Designing a minibinder against LptB

The target is the lipopolysaccharide export system ATP-binding protein LptB.

Target sequence: MLIASFLENPLSQGNRRAVDSGTSVHTGGGPVTGRPGELQSSDGTAQGLSIVGIEKSFGARKVLHGVSLTVKPGEIVGLLGPNGAGKTICFYAIVGLTSVDAGRILLGGADVTALPMDRRAARGLGYLPQEPSVFRGMTVAENITAVLECRTDDPAGIAARLDDLLAEFSIAHVRDTPAPALSGGERRRTEIARAMAAKPAIMLLDEPFTGIDPLSIVDIKLMVRDLKQHDVGVLITDHNVHEMLELVDRAYVIHEGRVLFEGTPDAVLHNPDVRRLYLGEDYEQ

Starting binder sequence: MKKKKKRAEKVIKSYYEVYGESDDVKKLLAGAFIFAIVIRAFGGEKEAKEKNKYFEKAVEEYFAKEE

Backbone model:
């Protein structure tokens, strides 16, 4: 099985540092804002995320039929739609977990469509998956430090940034707690803090309200608003339409692999096609 | 530098421990993004590309079964 073969020891080649010492050991914050030969926006296109006409099939089943959307810095954008409409595949395509059959993905004005996940992360992409992703063999502090160490060799800077993140996300009290001992809310805050350790320009949040307690939902909404205040663009999906429309600046509704509608929360709520195909004609705020 | 390589090995070990208890592809993929970052930083571009291919194949196989 593919899963079994993945469990082979991935670091059996432990002394392959010669090439890596000639390359930056940091994952993000590269000194070059426009890589040689890469696209630069000549039209004054804003920073952020842009996907243009993304198509994806699995075998004979076409899941995405030319999806386009944008997320600007400091903008909270919702991706709404019923299960099976293509939301998960759209996120996987942007993150680089799956290739696309057509279209382009632009991050910070650069075409990242062919880049693997780690290279998109270096360009400022962050991702919080729906499933728990914290490294359970590690403490809160270790989970965050692992990402900080990808960015710099400065121990004092790492320690200072770690303390700042622990405080900002209210997890300093569990800094030395192994991840399995965390509450669901503490785990989620740790995962968000870890994602923020890479200083993303764009954060993708996949159903962050699902499977956590109501007080943690409130905390996540506050953290998302905080990201916006730090000029981070957010693309977020969740099944809770009310909480989503209360939080976002703008939303896309996807239906059967196509963008059905895009607008403000109020425009979404009143759109006849959105009500007929997604919300139900009798939907009330 | 050697501390960072030891931490990367710990990340990889912890990732395998979580995954080894589940056949659920979505759980495999949950840690994939952070794992890819760490592998690139300490294992190099070639190993990062190899692991990214494993993740892509997992997605393709999972959603091909949905037909």
């Amino acid at each position: 099985m593919l899963i079994a073969s993945f469990l082979e020891n991935p670091l059996s080649q432990g002394n392959r540092r010669a090439v890596d010492s000639g390359t930056s050991v940091h994952t993000g914050g590269g000194p070059v804002t426009g890589r040689p030969g890469e696209l630069q926006s000549s039209d004054g296109t804003a920073q952020g995320l842009s996907i243009v006409g993304i198509e994806k099939s699995f075998g004979a089943r076409k899941v995405l039929h030319g999806v386009s959307l944008t997320v600007k810095p400091g903008e909270i954008v919702g991706l709404l739609g019923p299960n099976g409409a293509g939301k998960t595949i759209c996120f996987y395509a942007i993150v680089g977990l799956t290739s696309v059959d057509a279209g382009r993905i632009l991050l910070g004005g650069a075409d990242v469509t062919a880049l693997p996940m780690d290279r998109r992360a270096a360009r400022g992409l962050g991702y919080l998956p729906q499933e728990p992703s914290v490294f359970r063999g590690m403490t809160v502090a270790e989970n965050i430090t692992a990402v900080l160490e990808c960015r710099t060799d400065d121990p004092a800077g790492i320690a200072a940034r770690l303390d700042d993140l622990l405080a900002e996300f209210s997890i300093a009290h569990v800094r030395d707690t192994p991840a399995p001992a965390l509450s669901g809310g503490e785990r989620r805050r740790t995962e968000i803090a870890r994602a923020m350790a890479a200083k993303p320009a764009i954060m993708l949040l996949d159903e962050p309200f699902t499977g956590i307690d109501p007080l943690s939902i409130v905390d996540i909404k506050l953290m998302v608003r905080d990201l916006k205040q730090h000029d981070v663009g957010v693309l977020i999906t969740d099944h809770n339409v009310h909480e989503m429309l209360e939080l976002v600046d703008r939303a896309y509704v996807i239906h059967e692999g196509r963008v059905l509608f895009e607008g403000t929360p109020d425009a979404v709520l009143h759109n006849p096609d959105v009500r007929r195909l997604y919300l139900g004609e009798d939907y009330e705020q | 530098m050697k501390k960072k390589k030891k931490r990367a090995e710990k990340v990889i070990k912890s990732y395998y421990e979580v995954y080894g208890e589940s056949d659920d592809v979505k759980k495999l993929l949950a840690g994939a993004f952070i794992f890819a970052i760490v592998i690139r930083a300490f294992g190099g571009e070639k190993e990062a590309k190899e692991k990214n291919k494993y993740f892509e194949k997992a997605v393709e196989e999972y959603f091909a079964k949905e037909e």

Every structure and outcome here is a computed prediction, and none comes from an experiment.

What do V to F at position 11 and E to F at position 66 do to affinity for the target? In the starting binder, our first parent, V11 rests against target F135 and M138, and E66 grazes target R61. Predicted affinity stays about the same, so the parent stands. F11 also reaches target A146, but binder R7 loses that contact, which may make this an even trade.

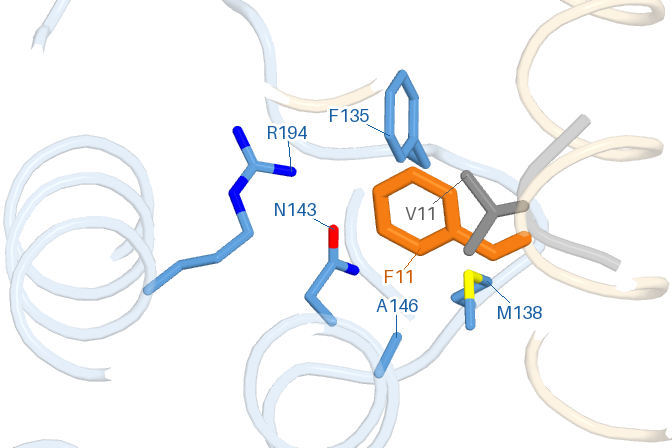
V to F at position 11 near target F135, M138 and A146, with the old side chain gray, the new one orange and target residues blue. Each close-up shows one of several predicted models, with close polar atoms joined by dashes; the text follows the consensus of the predictions, so the two can differ.

Do F to R at position 42, G to Y at position 44 and V to Y at position 59 give better affinity than the parent has? F42 touches target E149 and C150, G44 has no lasting contact, and V59 nestles among target F58, Y92, L97 and T98. No, predicted affinity is far poorer, and the mutations are dropped. R42 forms a salt bridge with target E149, but Y59 misses target L97 and binder L29 leaves target Y92. Tyrosine may be too bulky for this hydrophobic patch.

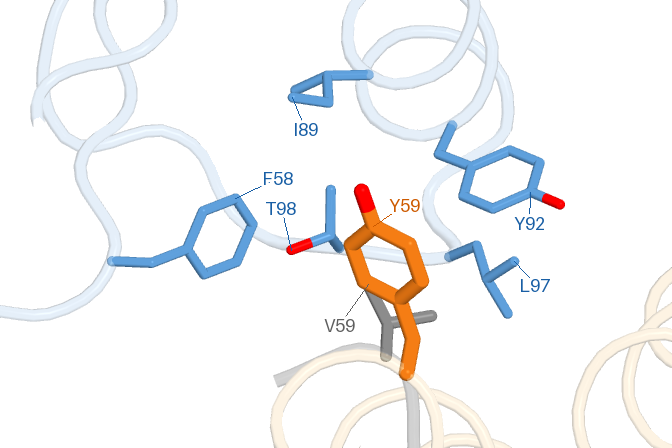
V to Y at position 59, with target F58, Y92, L97 and T98.

What would you expect I to L at position 34, F to H at position 42 and E to I at position 60 to do to binding? I34 contacts target F135, V147 and R194, F42 meets target E149 and C150, and E60 pairs with target K56 while touching F58. They are predicted to weaken it, so the parent stays. The binder shifts, L34 keeps only target R194, H42 makes little contact, and I60 cannot form the salt bridge. Any of these losses could contribute.

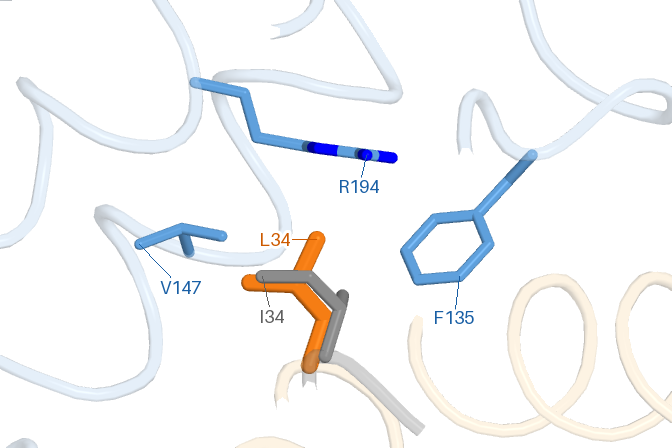
I to L at position 34, with target F135, V147 and R194.

Do K to Y at position 26 and I to H at position 37 give the target a stronger partner? K26 brushes target E131, and I37 lies against target A121 and C150. No, the modelled partner is about equivalent and is not kept. H37 holds target A121, while both it and binder F42 lose target C150, suggesting some tolerance there.

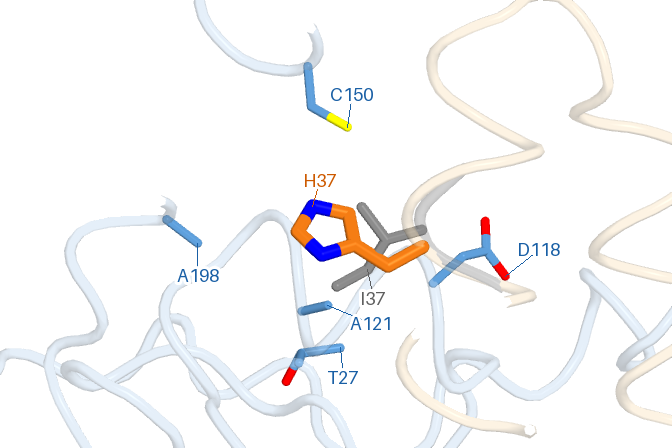
I to H at position 37, with target A121 and C150.

How do L to A at position 29 and F to Y at position 55 affect affinity? L29 touches target Y92 and L97, and F55 touches target F6 and M117. Computed affinity hardly moves, and the parent remains. A29 retains target Y92 while Y55 picks up target L97, perhaps compensating for the missing leucine.

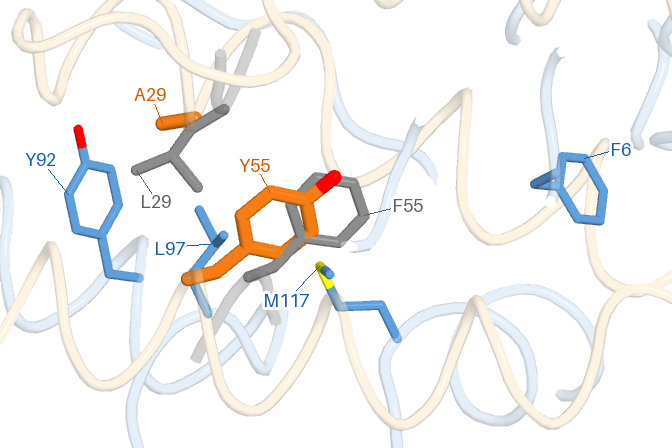
L to A at position 29 and F to Y at position 55, with target F6, Y92, L97 and M117.

Is affinity better with K to N at position 27 and K to Y at position 51? These lysines only skim target E131 and F6, respectively. No, predicted affinity is about equal, and neither mutation is kept. The replacements remain just as peripheral, which probably explains the result.

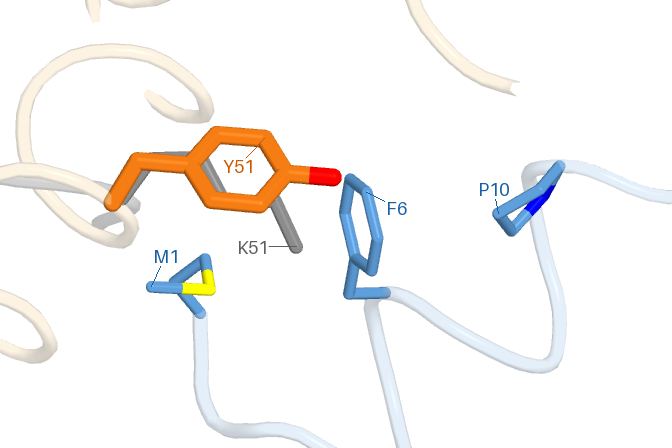
K to Y at position 51, with target M1, F6 and P10.

What, if anything, should D to E at position 23 and A to R at position 30 do to binding strength? D23 grazes target I3, and A30 sits against target P129 and E131. The prediction is weaker binding, so both are discarded. E23 makes no lasting contact, and R30 gains a salt bridge to target E131 but loses P129. A small side chain may fit here better than a long one, even with a complementary charge.

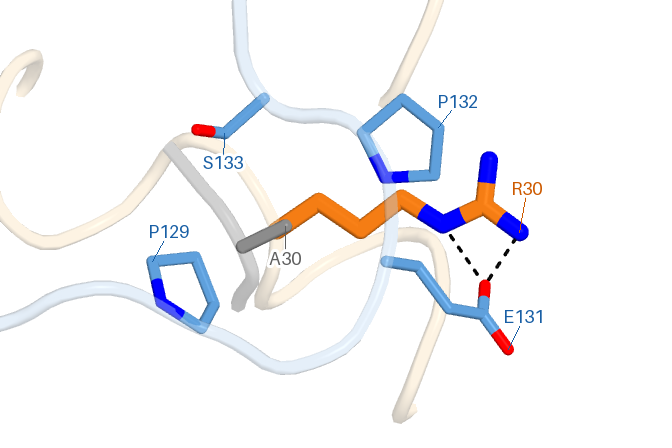
A to R at position 30, with target P129, E131 and S133.

Does the target gain a stronger partner from V to P at position 11, A to F at position 32 and A to V at position 64? V11 contacts target F135 and M138, A32 brushes target L97 and M117, and A64 brushes target F58. No, the partner is predicted to be far weaker, and the parent stands. The binder cannot be placed reliably, so contacts offer no explanation. Proline may disrupt the first helix, or F32 may crowd its surroundings.

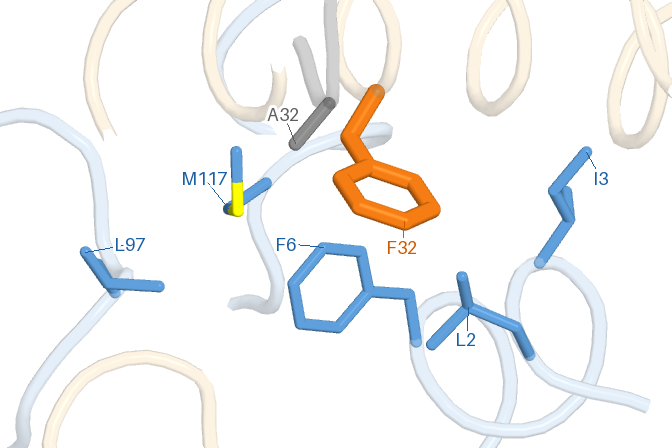
A to F at position 32, with target F6, L97 and M117.

What happens to affinity with Y to F at position 16, V to E at position 38 and E to M at position 47? Y16 leans on target F6 and L7, while V38 and E47 lightly touch target C150 and L11, respectively. Predicted affinity falls, and the mutations are dropped. F16 keeps only target F6, E38 meets target A146, and M47 has no lasting contact. Placing a charge against a nonpolar surface is one plausible cost.

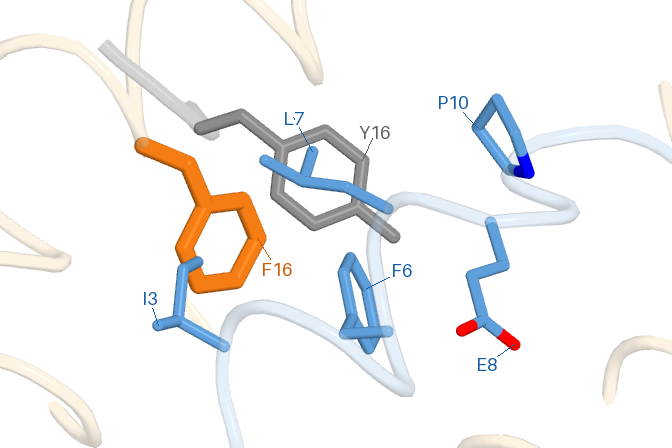
Y to F at position 16, with target I3, F6 and L7.

Do E to K at position 9 and A to S at position 41 improve on the parent's affinity? E9 has no stable target contact, and A41 touches target C150. No, computed affinity is about equal, so the parent remains. K9 stays unengaged, and serine seems small enough to preserve the contact with target C150. Binder F42 loses its packing at little apparent cost.

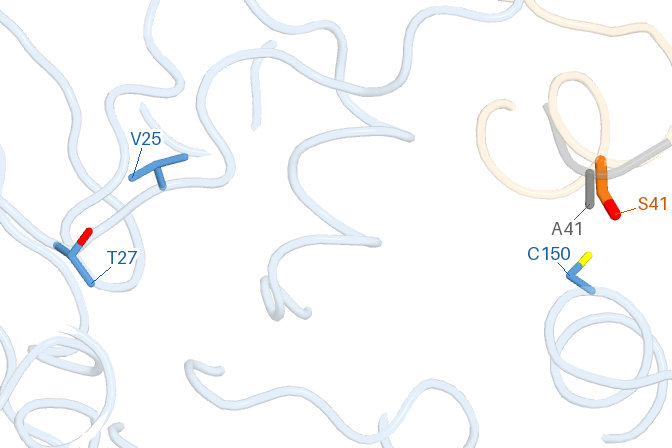
A to S at position 41, with target V25, T27 and C150.

How would you expect binding to respond to K to E at position 26, I to H at position 37 and R to K at position 40? K26 skims target E131, I37 contacts target A121 and C150, and R40 pairs with target D118 beside the like-charged R119. Binding is predicted to weaken, and nothing is carried forward. The binder shifts, H37 loses target C150, and K40 keeps the salt bridge. Since H37 is tolerated in an earlier trial, repulsion between E26 and target E131 is a likelier cause.

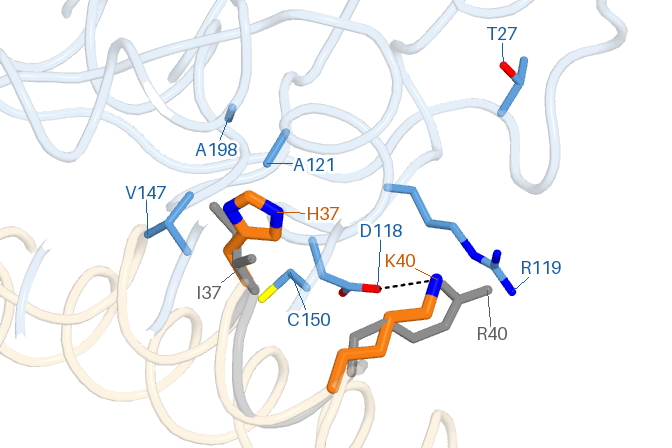
I to H at position 37 and R to K at position 40, with target D118, R119, A121 and C150.

Do K to Q at position 5 and V to Y at position 59 make a stronger partner? K5 has no lasting contact, while V59 sits among target F58, Y92, L97 and T98. No, the modelled partner is weaker, so the parent stays. Q5 only grazes the target. Y59 again misses target L97, and binder L29 and F63 both lose target Y92, reinforcing the suspicion that this ring displaces its neighbors.

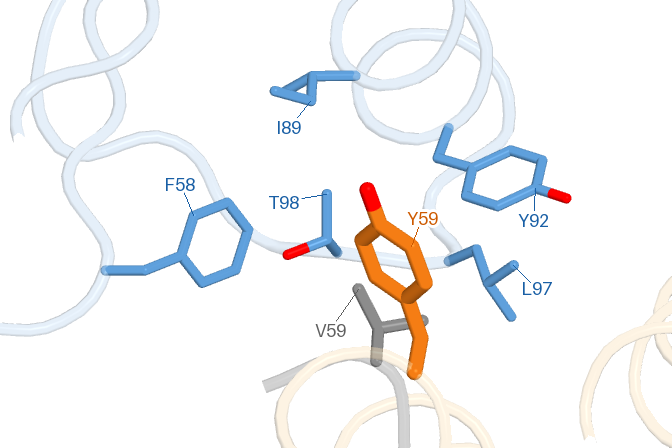
V to Y at position 59, with target F58, I89, Y92 and L97.

What do K to R at position 4, V to L at position 25 and Y to E at position 54 do to affinity? K4 pairs with target D153 and hydrogen bonds to the target backbone at E149 and T152. V25 brushes target I3, and Y54 rests on target F6. Predicted affinity rises, and this design becomes the parent. R4 holds target E149 and D153, while L25 and E54 make no lasting contact. Binder Y19 now reaches target F135 and binder K26 hydrogen bonds to target Q130, so the benefit may be indirect, with no single mutation earning the credit.

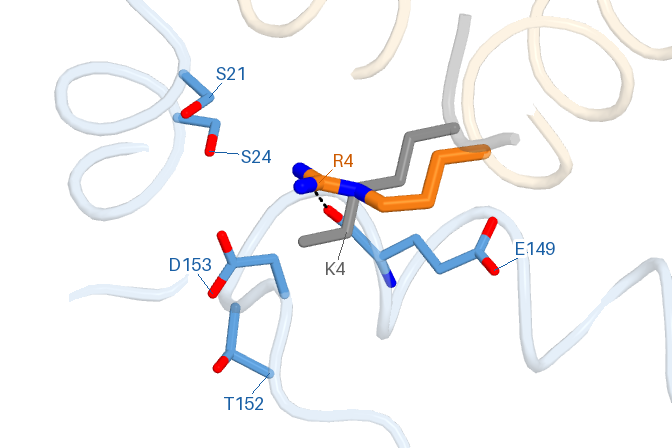
K to R at position 4, with target E149, T152 and D153.

Do R to S at position 40 and F to Y at position 63 give better affinity than this new parent has? R40 pairs with target D118, lies close to target R119 and makes a backbone hydrogen bond to target R17. F63 contacts target F58, R61, I89 and Y92. Yes, predicted affinity is better, and both are kept. The binder shifts, S40 hydrogen bonds to target D118, and Y63 keeps the old contacts except target Y92. Relief of repulsion from target R119 may help, though the trial does not separate the mutations.

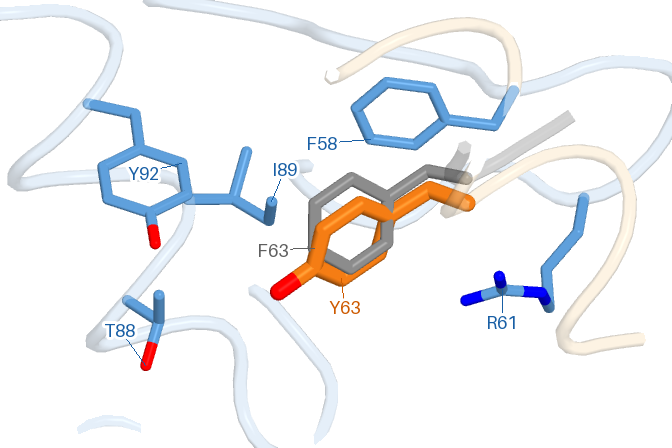
F to Y at position 63, with target F58, R61, I89 and Y92.

This last design is the best overall. It carries R4, L25, S40, E54 and Y63, and is predicted to bind far better than the start.

Final binder sequence: MKKRKKRAEKVIKSYYEVYGESDDLKKLLAGAFIFAIVISAFGGEKEAKEKNKEFEKAVEEYYAKEE

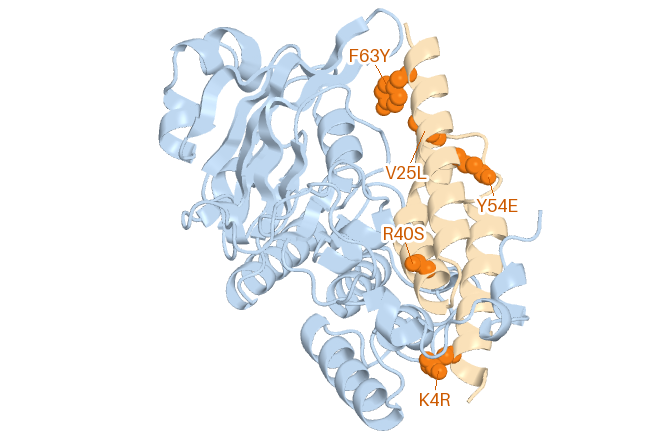
The final complex, with the target pale blue, the binder pale orange and side chains that differ from the start as orange spheres.

The predictions favor a hydrophobic center, with binder F33 against target V95, M117 and Y127, and binder I34 against target F135 and V147. They also favor compact side chains at binder positions 30 and 59, and retain an aromatic ring at 63 beside target F58. Around this center, the best design matches charges, with binder R4 and R7 facing target D153 and E149 and binder E60 facing target K56, and puts a small, neutral hydrogen bonder at 40.

Because mutations come in groups, the cautions are inferences. The predictions suggest avoiding tyrosine at binder position 59, arginine at 30, acidic residues at 26 and 38, and proline within the first helix.